# Substitutions in a nanobody against the Rho-binding antiterminator

The target was the Rho-binding antiterminator from Marinobacter.

Target sequence: MTNHYQPVGCAVQRILSGYQQSGQLIELVYRDEAGQVQTIHEVVRDLFSRAGEDFMLTGRGKLVRLDHLLLVNGVPLEAT

Starting nanobody, numbered sequentially along the chain: QVQLVESGGGVVQPGRSLRLSCAASGFIPGTLLLGWYRQAPGKQRELVASITVISGSTNYADSVKGRFTISRDNSKNTMYLQMNSLKPEDTAVYYCATVSEIGGRLKYYWGQGTQVTVSS

Predicted structure:
């Protein structure tokens, strides 16, 4: 069911949950659906799972699948 | 072939400063981040400081914030870590790294490390 999606590690989930709770603006670098690397500065509005995949909703309404994240606040997210 | 070479490590007394340099040879498409990591004996390697390539945003570990400054000189393809007010707990092997995105995955490139020892 989750074989194509690689869940992010617990440390990454905890970091993102902390940002969600603080509401601080963070720098996100991710690969969008077109394969382009995007850099945005947003708050984490929501973190949720659907069909075995984990997502972030940003303050400006961007939906980012967590396995597409590359950096959060200058910290690389290792694919696990 | 990319190679990263650290320099500037040494033995210093507490309160002193060191500047580490990281010279890169070769080109790495898709570089997202330049960073300094450190590893003390018996500890895991930890991120100390990073600078993002596109926006130039910096990040620091809490233990070094206010004391260390990361910078780069693109004309020399060199990254620096200015380490001020050094403490014994800063003793570690320091590694420079670049982090690239290749084919949807992160690829790390590491130097061989330079020893920093802070003791009397």
């Amino acid at each position: 069911m989750t074989n194509h999606y690689q869940p992010v590690g617990c440390a990454v989930q905890r970091i993102l949950s902390g940002y969600q709770q603080s509401g601080q603006l963070i720098e996100l670098v991710y690969r969008d659906e077109a394969g382009q690397v995007q850099t945005i500065h947003e708050v984490v509005r929501d973190l949720f799972s659907r069909a075995g995949e984990d997502f972030m909703l940003t303050g400006r309404g961007k939906l980012v699948r967590l396995d597409h994240l590359l950096l959060v606040n200058g910290v690389p997210l290792e694919a696990t | 072939q990319v190679q990263l070479v650290e320099s500037g490590g040494g033995v210093v007394q507490p309160g002193r400063s060191l500047r580490l340099s990281c010279a890169a040879s070769g080109f790495i498409p898709g570089t997202l981040l330049l960073g300094w990591y450190r590893q003390a004996p018996g500890k895991q390697r930890e991120l100390v400081a990073s600078i993002t390539v596109i926006s130039g945003s910096t990040n620091y570990a809490d233990s070094v914030k206010g004391r260390f400054t990361i910078s780069r000189d693109n004309s020399k393809n060199t990254m620096y870590l200015q380490m001020n007010s050094l403490k014994p707990e800063d003793t570690a092997v320091y590694y420079c790294a670049t982090v690239s995105e290749i084919g949807g995955r992160l690829k790390y490139y590491w130097g061989q490390g330079t020893q920093v020892t802070v003791s009397s």

All structures and binding effects described here were predicted by computation, and none was measured.

## 1. Ser55→Arg

The binder's Ser55, in CDR2, hydrogen-bonded to target Glu27. Arginine was predicted to leave binding about unchanged, so the start remained the running best. The new side chain lay against target His41 without forming a salt bridge to Glu27, and binder positions 55 and 57 both lost their hydrogen bonds to that glutamate.

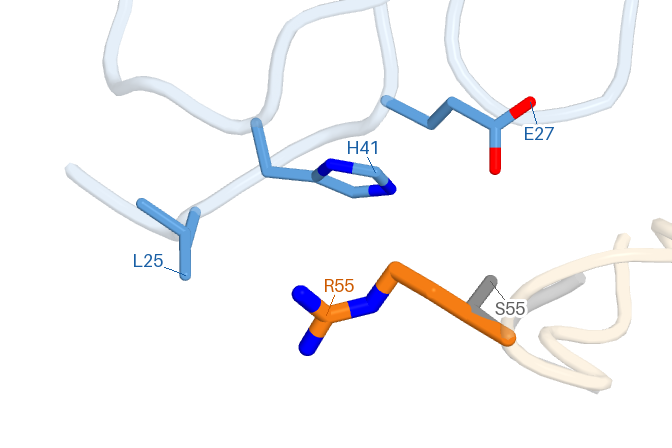
Ser55→Arg, with the old binder superposed on the new pose, the old side chain gray, the new one orange, and target Leu25, Glu27 and His41 blue. In every panel, a dashed line is a polar contact in that particular model; the text follows the consensus of the predictions, so the two can differ.

## 2. Glu101→Tyr

In CDR3, Glu101 formed a salt bridge with target Arg31 and touched Leu70. Tyrosine was predicted to improve binding and was carried forward. It packed against target Arg31, Val37 and Leu70, suggesting that this partly hydrophobic strand surface suited a ring better than a charge. Binder Tyr108 also gained a hydrogen bond to the target's Glu78 backbone, which may have contributed.

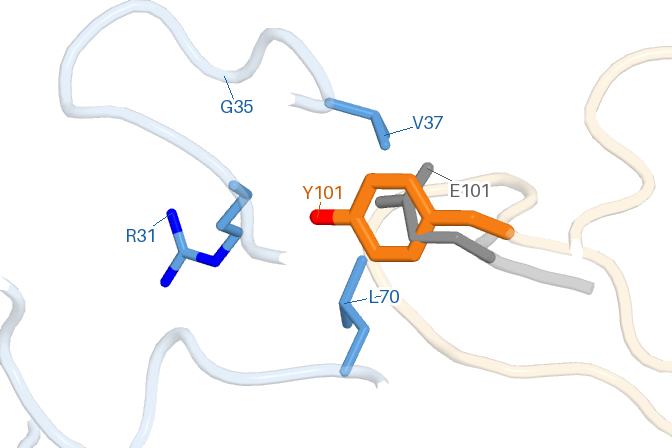
Glu101→Tyr beside target Arg31, Val37 and Leu70.

## 3. Ser55→Tyr

Ser55 still offered only its hydrogen bond to target Glu27. This substitution was expected to enhance affinity, and it joined Tyr101 in the running best. The tyrosine spread over target Glu27, Thr39, Ile40 and His41, probably covering strand surface that serine could not reach. Nearby, binder Ile54 came into contact with target Thr39.

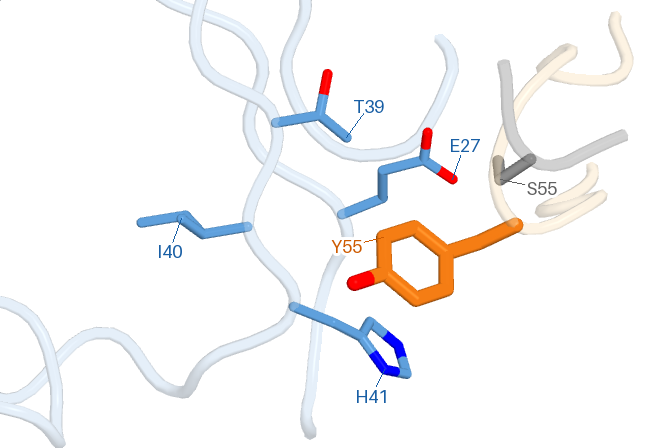
Ser55→Tyr with target Glu27, Thr39, Ile40 and His41.

## 4. Ile54→Ala

Ile54 in CDR2 rested on target Thr39. Trimming it to alanine made little difference to predicted binding, and isoleucine stayed. Alanine still reached Thr39, so the extra carbons apparently added little.

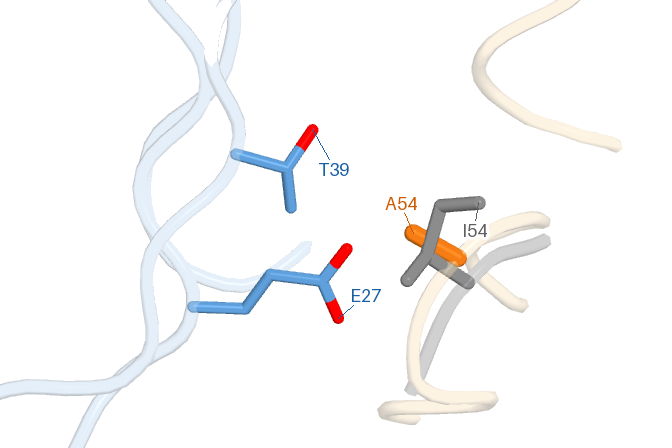
Ile54→Ala near target Glu27 and Thr39.

## 5. Ser57→Ile

Ser57, also in CDR2, hydrogen-bonded to target Glu27. Isoleucine was predicted to stabilize the complex and entered the running best. It packed against target Glu27 and Asn73, while binder Asn59 gained a hydrogen bond to the Asn73 backbone. These gains seem to have outweighed losing both the Ser57 bond and one from binder Ser50 to the target's Gly74 backbone.

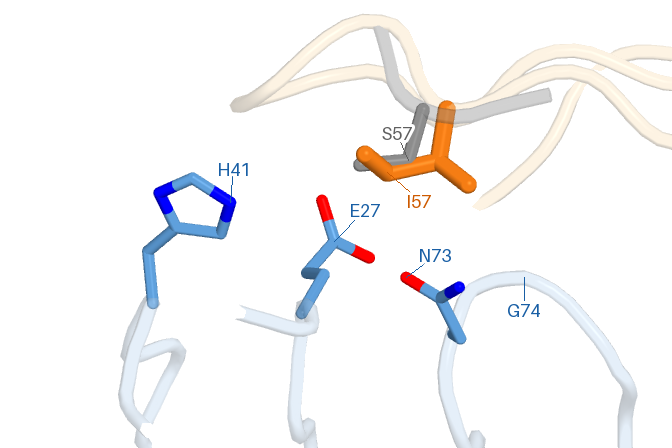
Ser57→Ile among target Glu27, His41, Asn73 and Gly74.

## 6. Ile54→Tyr

Ile54, still against target Thr39, was next exchanged for a ring. Expected affinity was about the same, and the running best stood. Tyrosine found no partner beyond Thr39, so this position appeared indifferent to size.

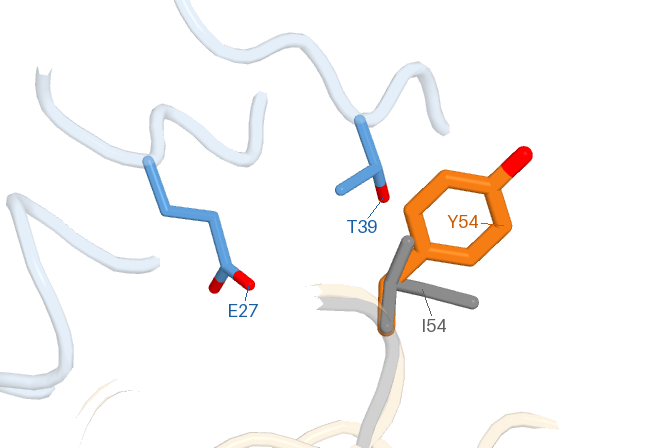
Ile54→Tyr near target Glu27 and Thr39.

## 7. Tyr55→Met

Tyr55 covered target Glu27, Thr39, Ile40 and His41, and its backbone hydrogen-bonded to Glu27. Methionine was predicted to impair binding and was not kept. It retained these contacts except the one with Thr39. A flexible chain probably covered the patch less fully than a flat ring.

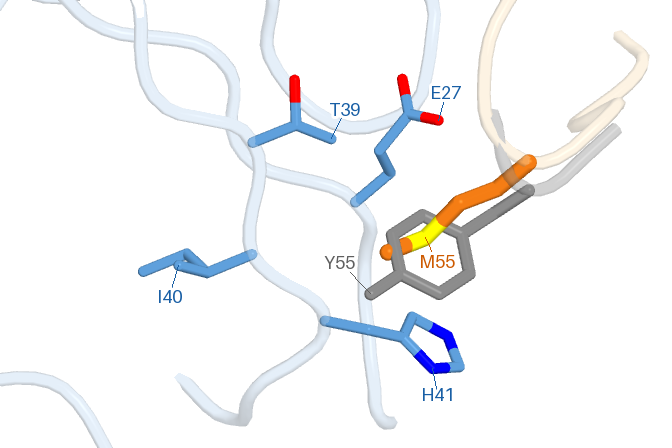
Tyr55→Met with target Glu27, Thr39, Ile40 and His41.

## 8. Ile57→Asn

Ile57 sat against target Glu27 and Asn73. Asparagine, similar in size but polar, was expected to reduce affinity sharply, so isoleucine remained. It hydrogen-bonded to Glu27 but gave up the packing, and binder Tyr55 lost its backbone bond to Glu27 and its contact with target Ile40. Isoleucine may therefore also have helped seat the neighbouring ring.

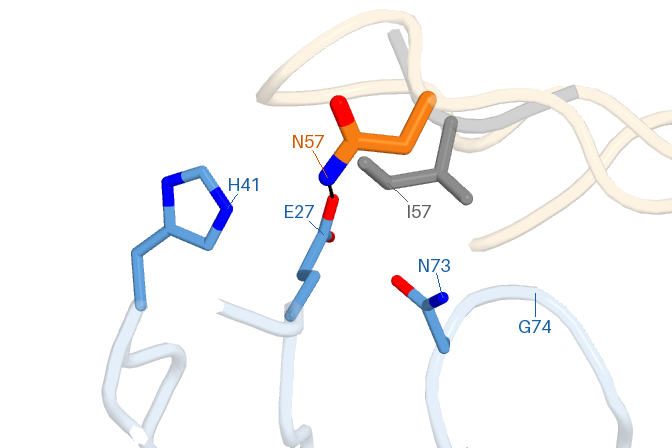
Ile57→Asn among target Glu27, His41, Asn73 and Gly74.

## 9. Leu32→Phe

Leu32 in CDR1 touched target Val29 and Leu71. Phenylalanine was predicted to destabilize the complex greatly and was dropped. The ring kept those partners and added target Leu70, but binder Asn59 lost its bond to target Asn73, and binder Leu106 left target Pro76. The added bulk may have shifted the rest of the interface.

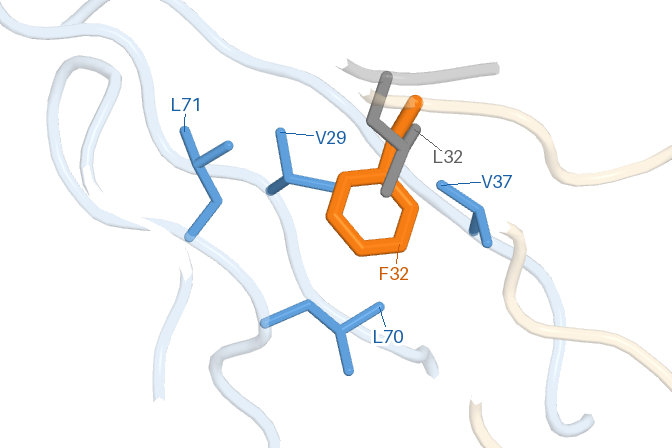
Leu32→Phe beside target Val29, Val37, Leu70 and Leu71.

## 10. Tyr55→Ser

Restoring serine removed the ring lying across target Glu27 and Thr39 through His41. The reversion was predicted to impair binding severely, and tyrosine stayed. Serine made only a hydrogen bond to Glu27, while binder Thr52 and Ile54 lost their packing, suggesting that the ring also held its CDR2 neighbours against the target.

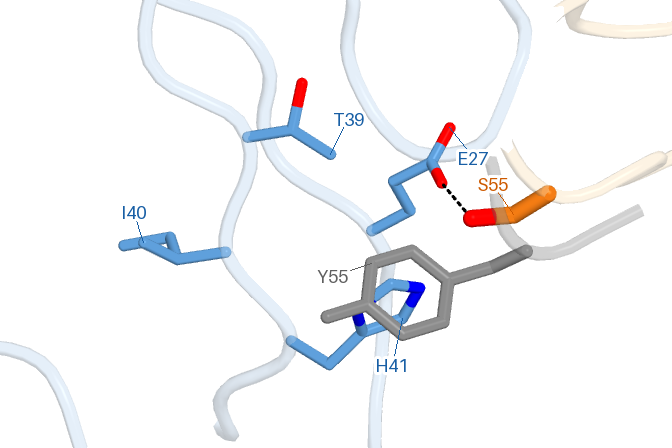
Tyr55→Ser with target Glu27, Thr39, Ile40 and His41.

## 11. Leu32→Gly

This substitution deleted the side chain that met target Val29 and Leu71. It was expected to reduce affinity greatly and was not retained. The variant could not be placed reliably on the target, so no contacts explain the result. Lost hydrophobic packing or a looser CDR1 would be plausible causes.

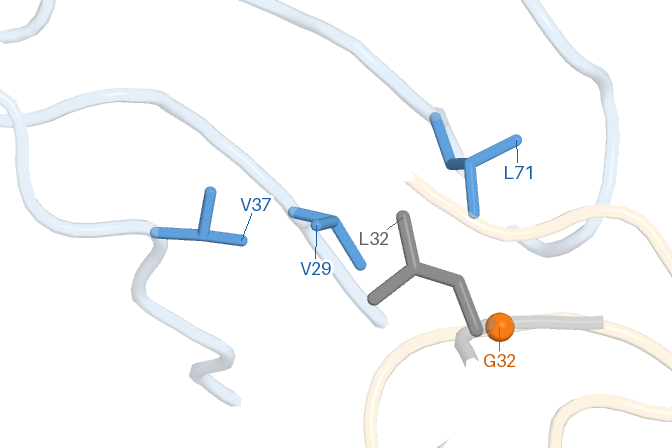
Leu32→Gly with target Val29, Val37 and Leu71.

## 12. Tyr55→Phe

Here the ring on target Glu27 and Thr39 through His41 lost only its hydroxyl. The complex was predicted to be about as stable as before, and the running best kept tyrosine. Phenylalanine reproduced all of tyrosine's contacts, pointing to the ring as the useful part.

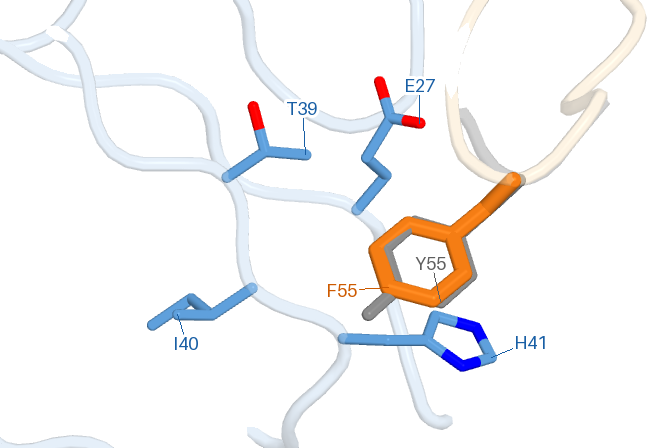
Tyr55→Phe with target Glu27, Thr39, Ile40 and His41.

## 13. Leu32→Lys

A charged residue replaced the leucine on target Val29 and Leu71. Predicted binding hardly moved, and leucine was retained. Lysine touched the same residues, presumably through its methylenes, supplying the packing glycine lacked without the rigid bulk of phenylalanine.

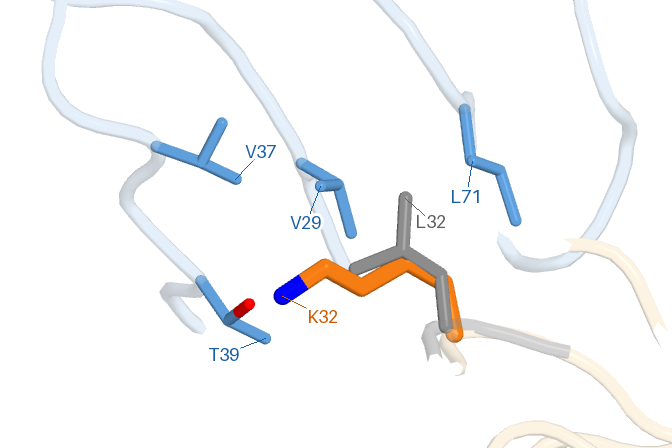
Leu32→Lys beside target Val29, Val37, Thr39 and Leu71.

## 14. Arg105→Gly

Arg105 in CDR3 only grazed target Glu78. Glycine was expected to leave affinity much as it was, and the running best held. The contact remained marginal, suggesting that the opposite charges had contributed little.

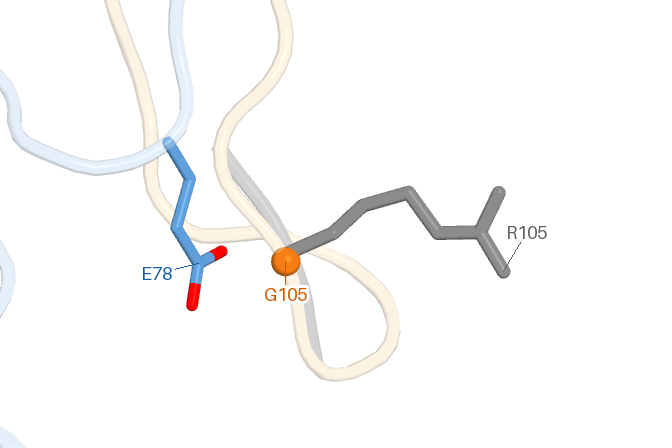
Arg105→Gly near target Glu78.

## 15. Ile57→His

The isoleucine against target Glu27 and Asn73 became a polar ring. Histidine was predicted to destabilize the complex markedly and was set aside. It touched both residues and even hydrogen-bonded to Asn73, but binder Tyr55 lost its backbone bond to Glu27. As with asparagine, a new polar contact apparently came at the expense of the fit of CDR2.

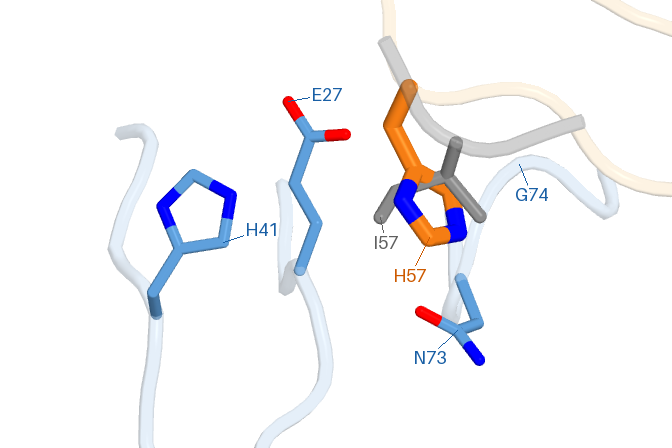
Ile57→His among target Glu27, His41, Asn73 and Gly74.

## 16. Tyr55→Asn

Tyr55, spanning target Glu27 and Thr39 through His41, gave way to a small amide. This was expected to reduce affinity steeply, leaving the running best unchanged. Asparagine hydrogen-bonded to Glu27 and touched His41, but was probably too small to cover Thr39 and Ile40.

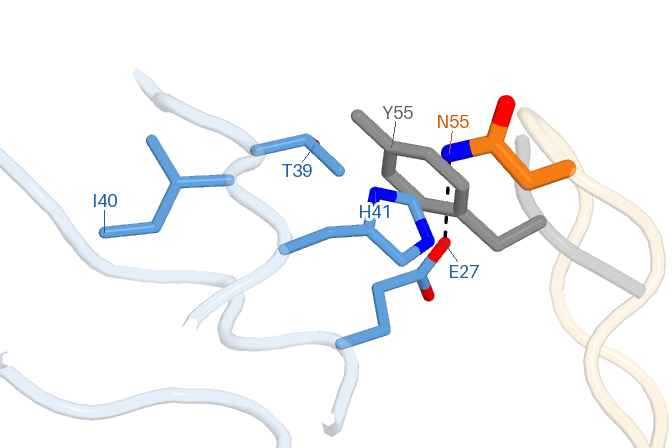
Tyr55→Asn with target Glu27, Thr39, Ile40 and His41.

## 17. Tyr55→Thr

Threonine put a short, branched side chain where tyrosine had covered the target's Glu27 and Thr39–His41 patch. It was predicted to impair binding strongly and was not adopted. The position kept only a hydrogen bond to Glu27, while binder Thr52 lost its own and binder Leu32 traded target Val29 and Leu71 for Leu70. Without the ring, the nanobody seems to have settled differently.

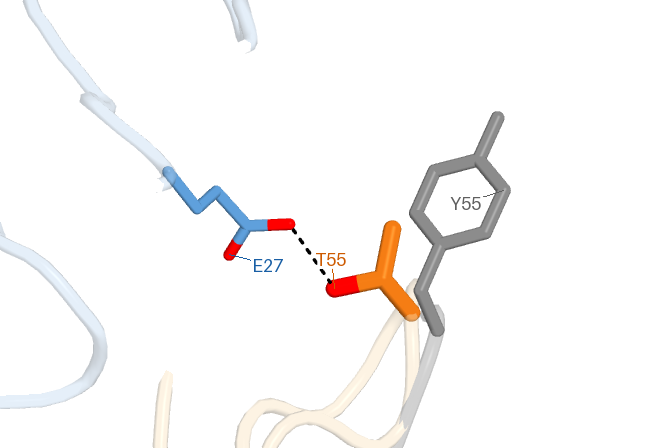
Tyr55→Thr beside target Glu27, with the old binder superposed on the new pose.

## 18. Tyr108→Asn

In the running best, Tyr108 of CDR3 merely brushed target Pro76 and Glu78. Asparagine had no appreciable effect on predicted binding and was not carried forward. It made no persistent target contact, consistent with a dispensable side chain at the rim.

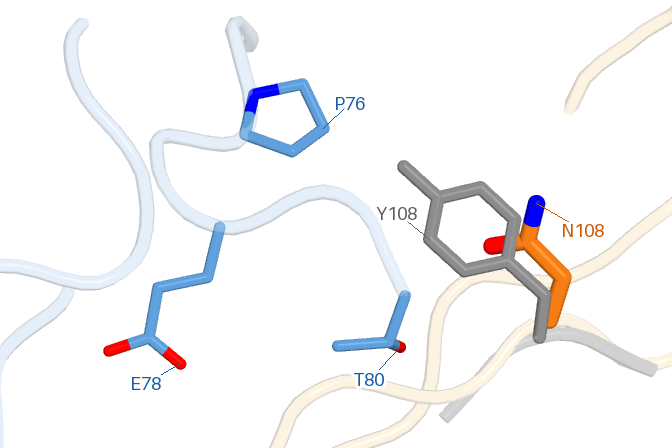
Tyr108→Asn near target Pro76, Glu78 and Thr80.

## The best design and what the target wants

The best design was variant 5, carrying Ser55→Tyr + Ser57→Ile + Glu101→Tyr. Together these substitutions were predicted to improve binding greatly over the start, with a confidently modelled interface.

Final sequence: QVQLVESGGGVVQPGRSLRLSCAASGFIPGTLLLGWYRQAPGKQRELVASITVIYGITNYADSVKGRFTISRDNSKNTMYLQMNSLKPEDTAVYYCATVSYIGGRLKYYWGQGTQVTVSS

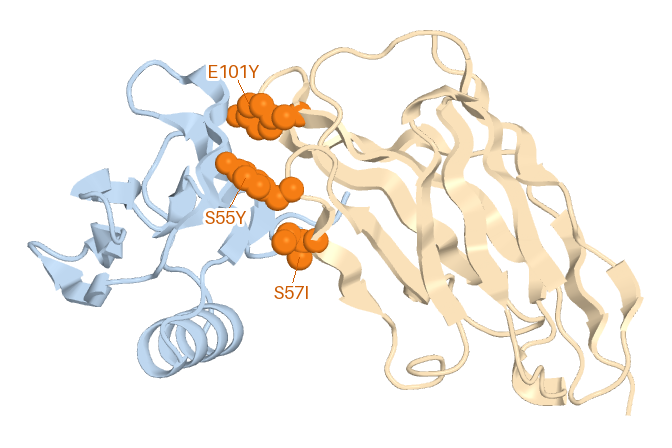
The final complex, with the target pale blue, the binder pale orange and side chains that differ from the start as orange spheres.

The predictions favored packing across the target's strands, even around charged residues. Binder position 55 did best with an aromatic ring, tyrosine or phenylalanine, over target Glu27 and Thr39 through His41. Position 57 preferred nonpolar isoleucine against target Glu27 and Asn73, and position 101 preferred tyrosine to glutamate beside target Val37 and Leu70. Position 32 called for an aliphatic stretch, from leucine or lysine, against target Val29 and Leu71. Positions 54, 105 and 108 tolerated the substitutions tried.

The predictions argued against small polar residues or, less strongly, methionine at 55, against polar residues at 57, and against glycine or phenylalanine at 32. At 55 and 57, a side-chain hydrogen bond was consistently predicted to be a poor trade for well-fitted packing.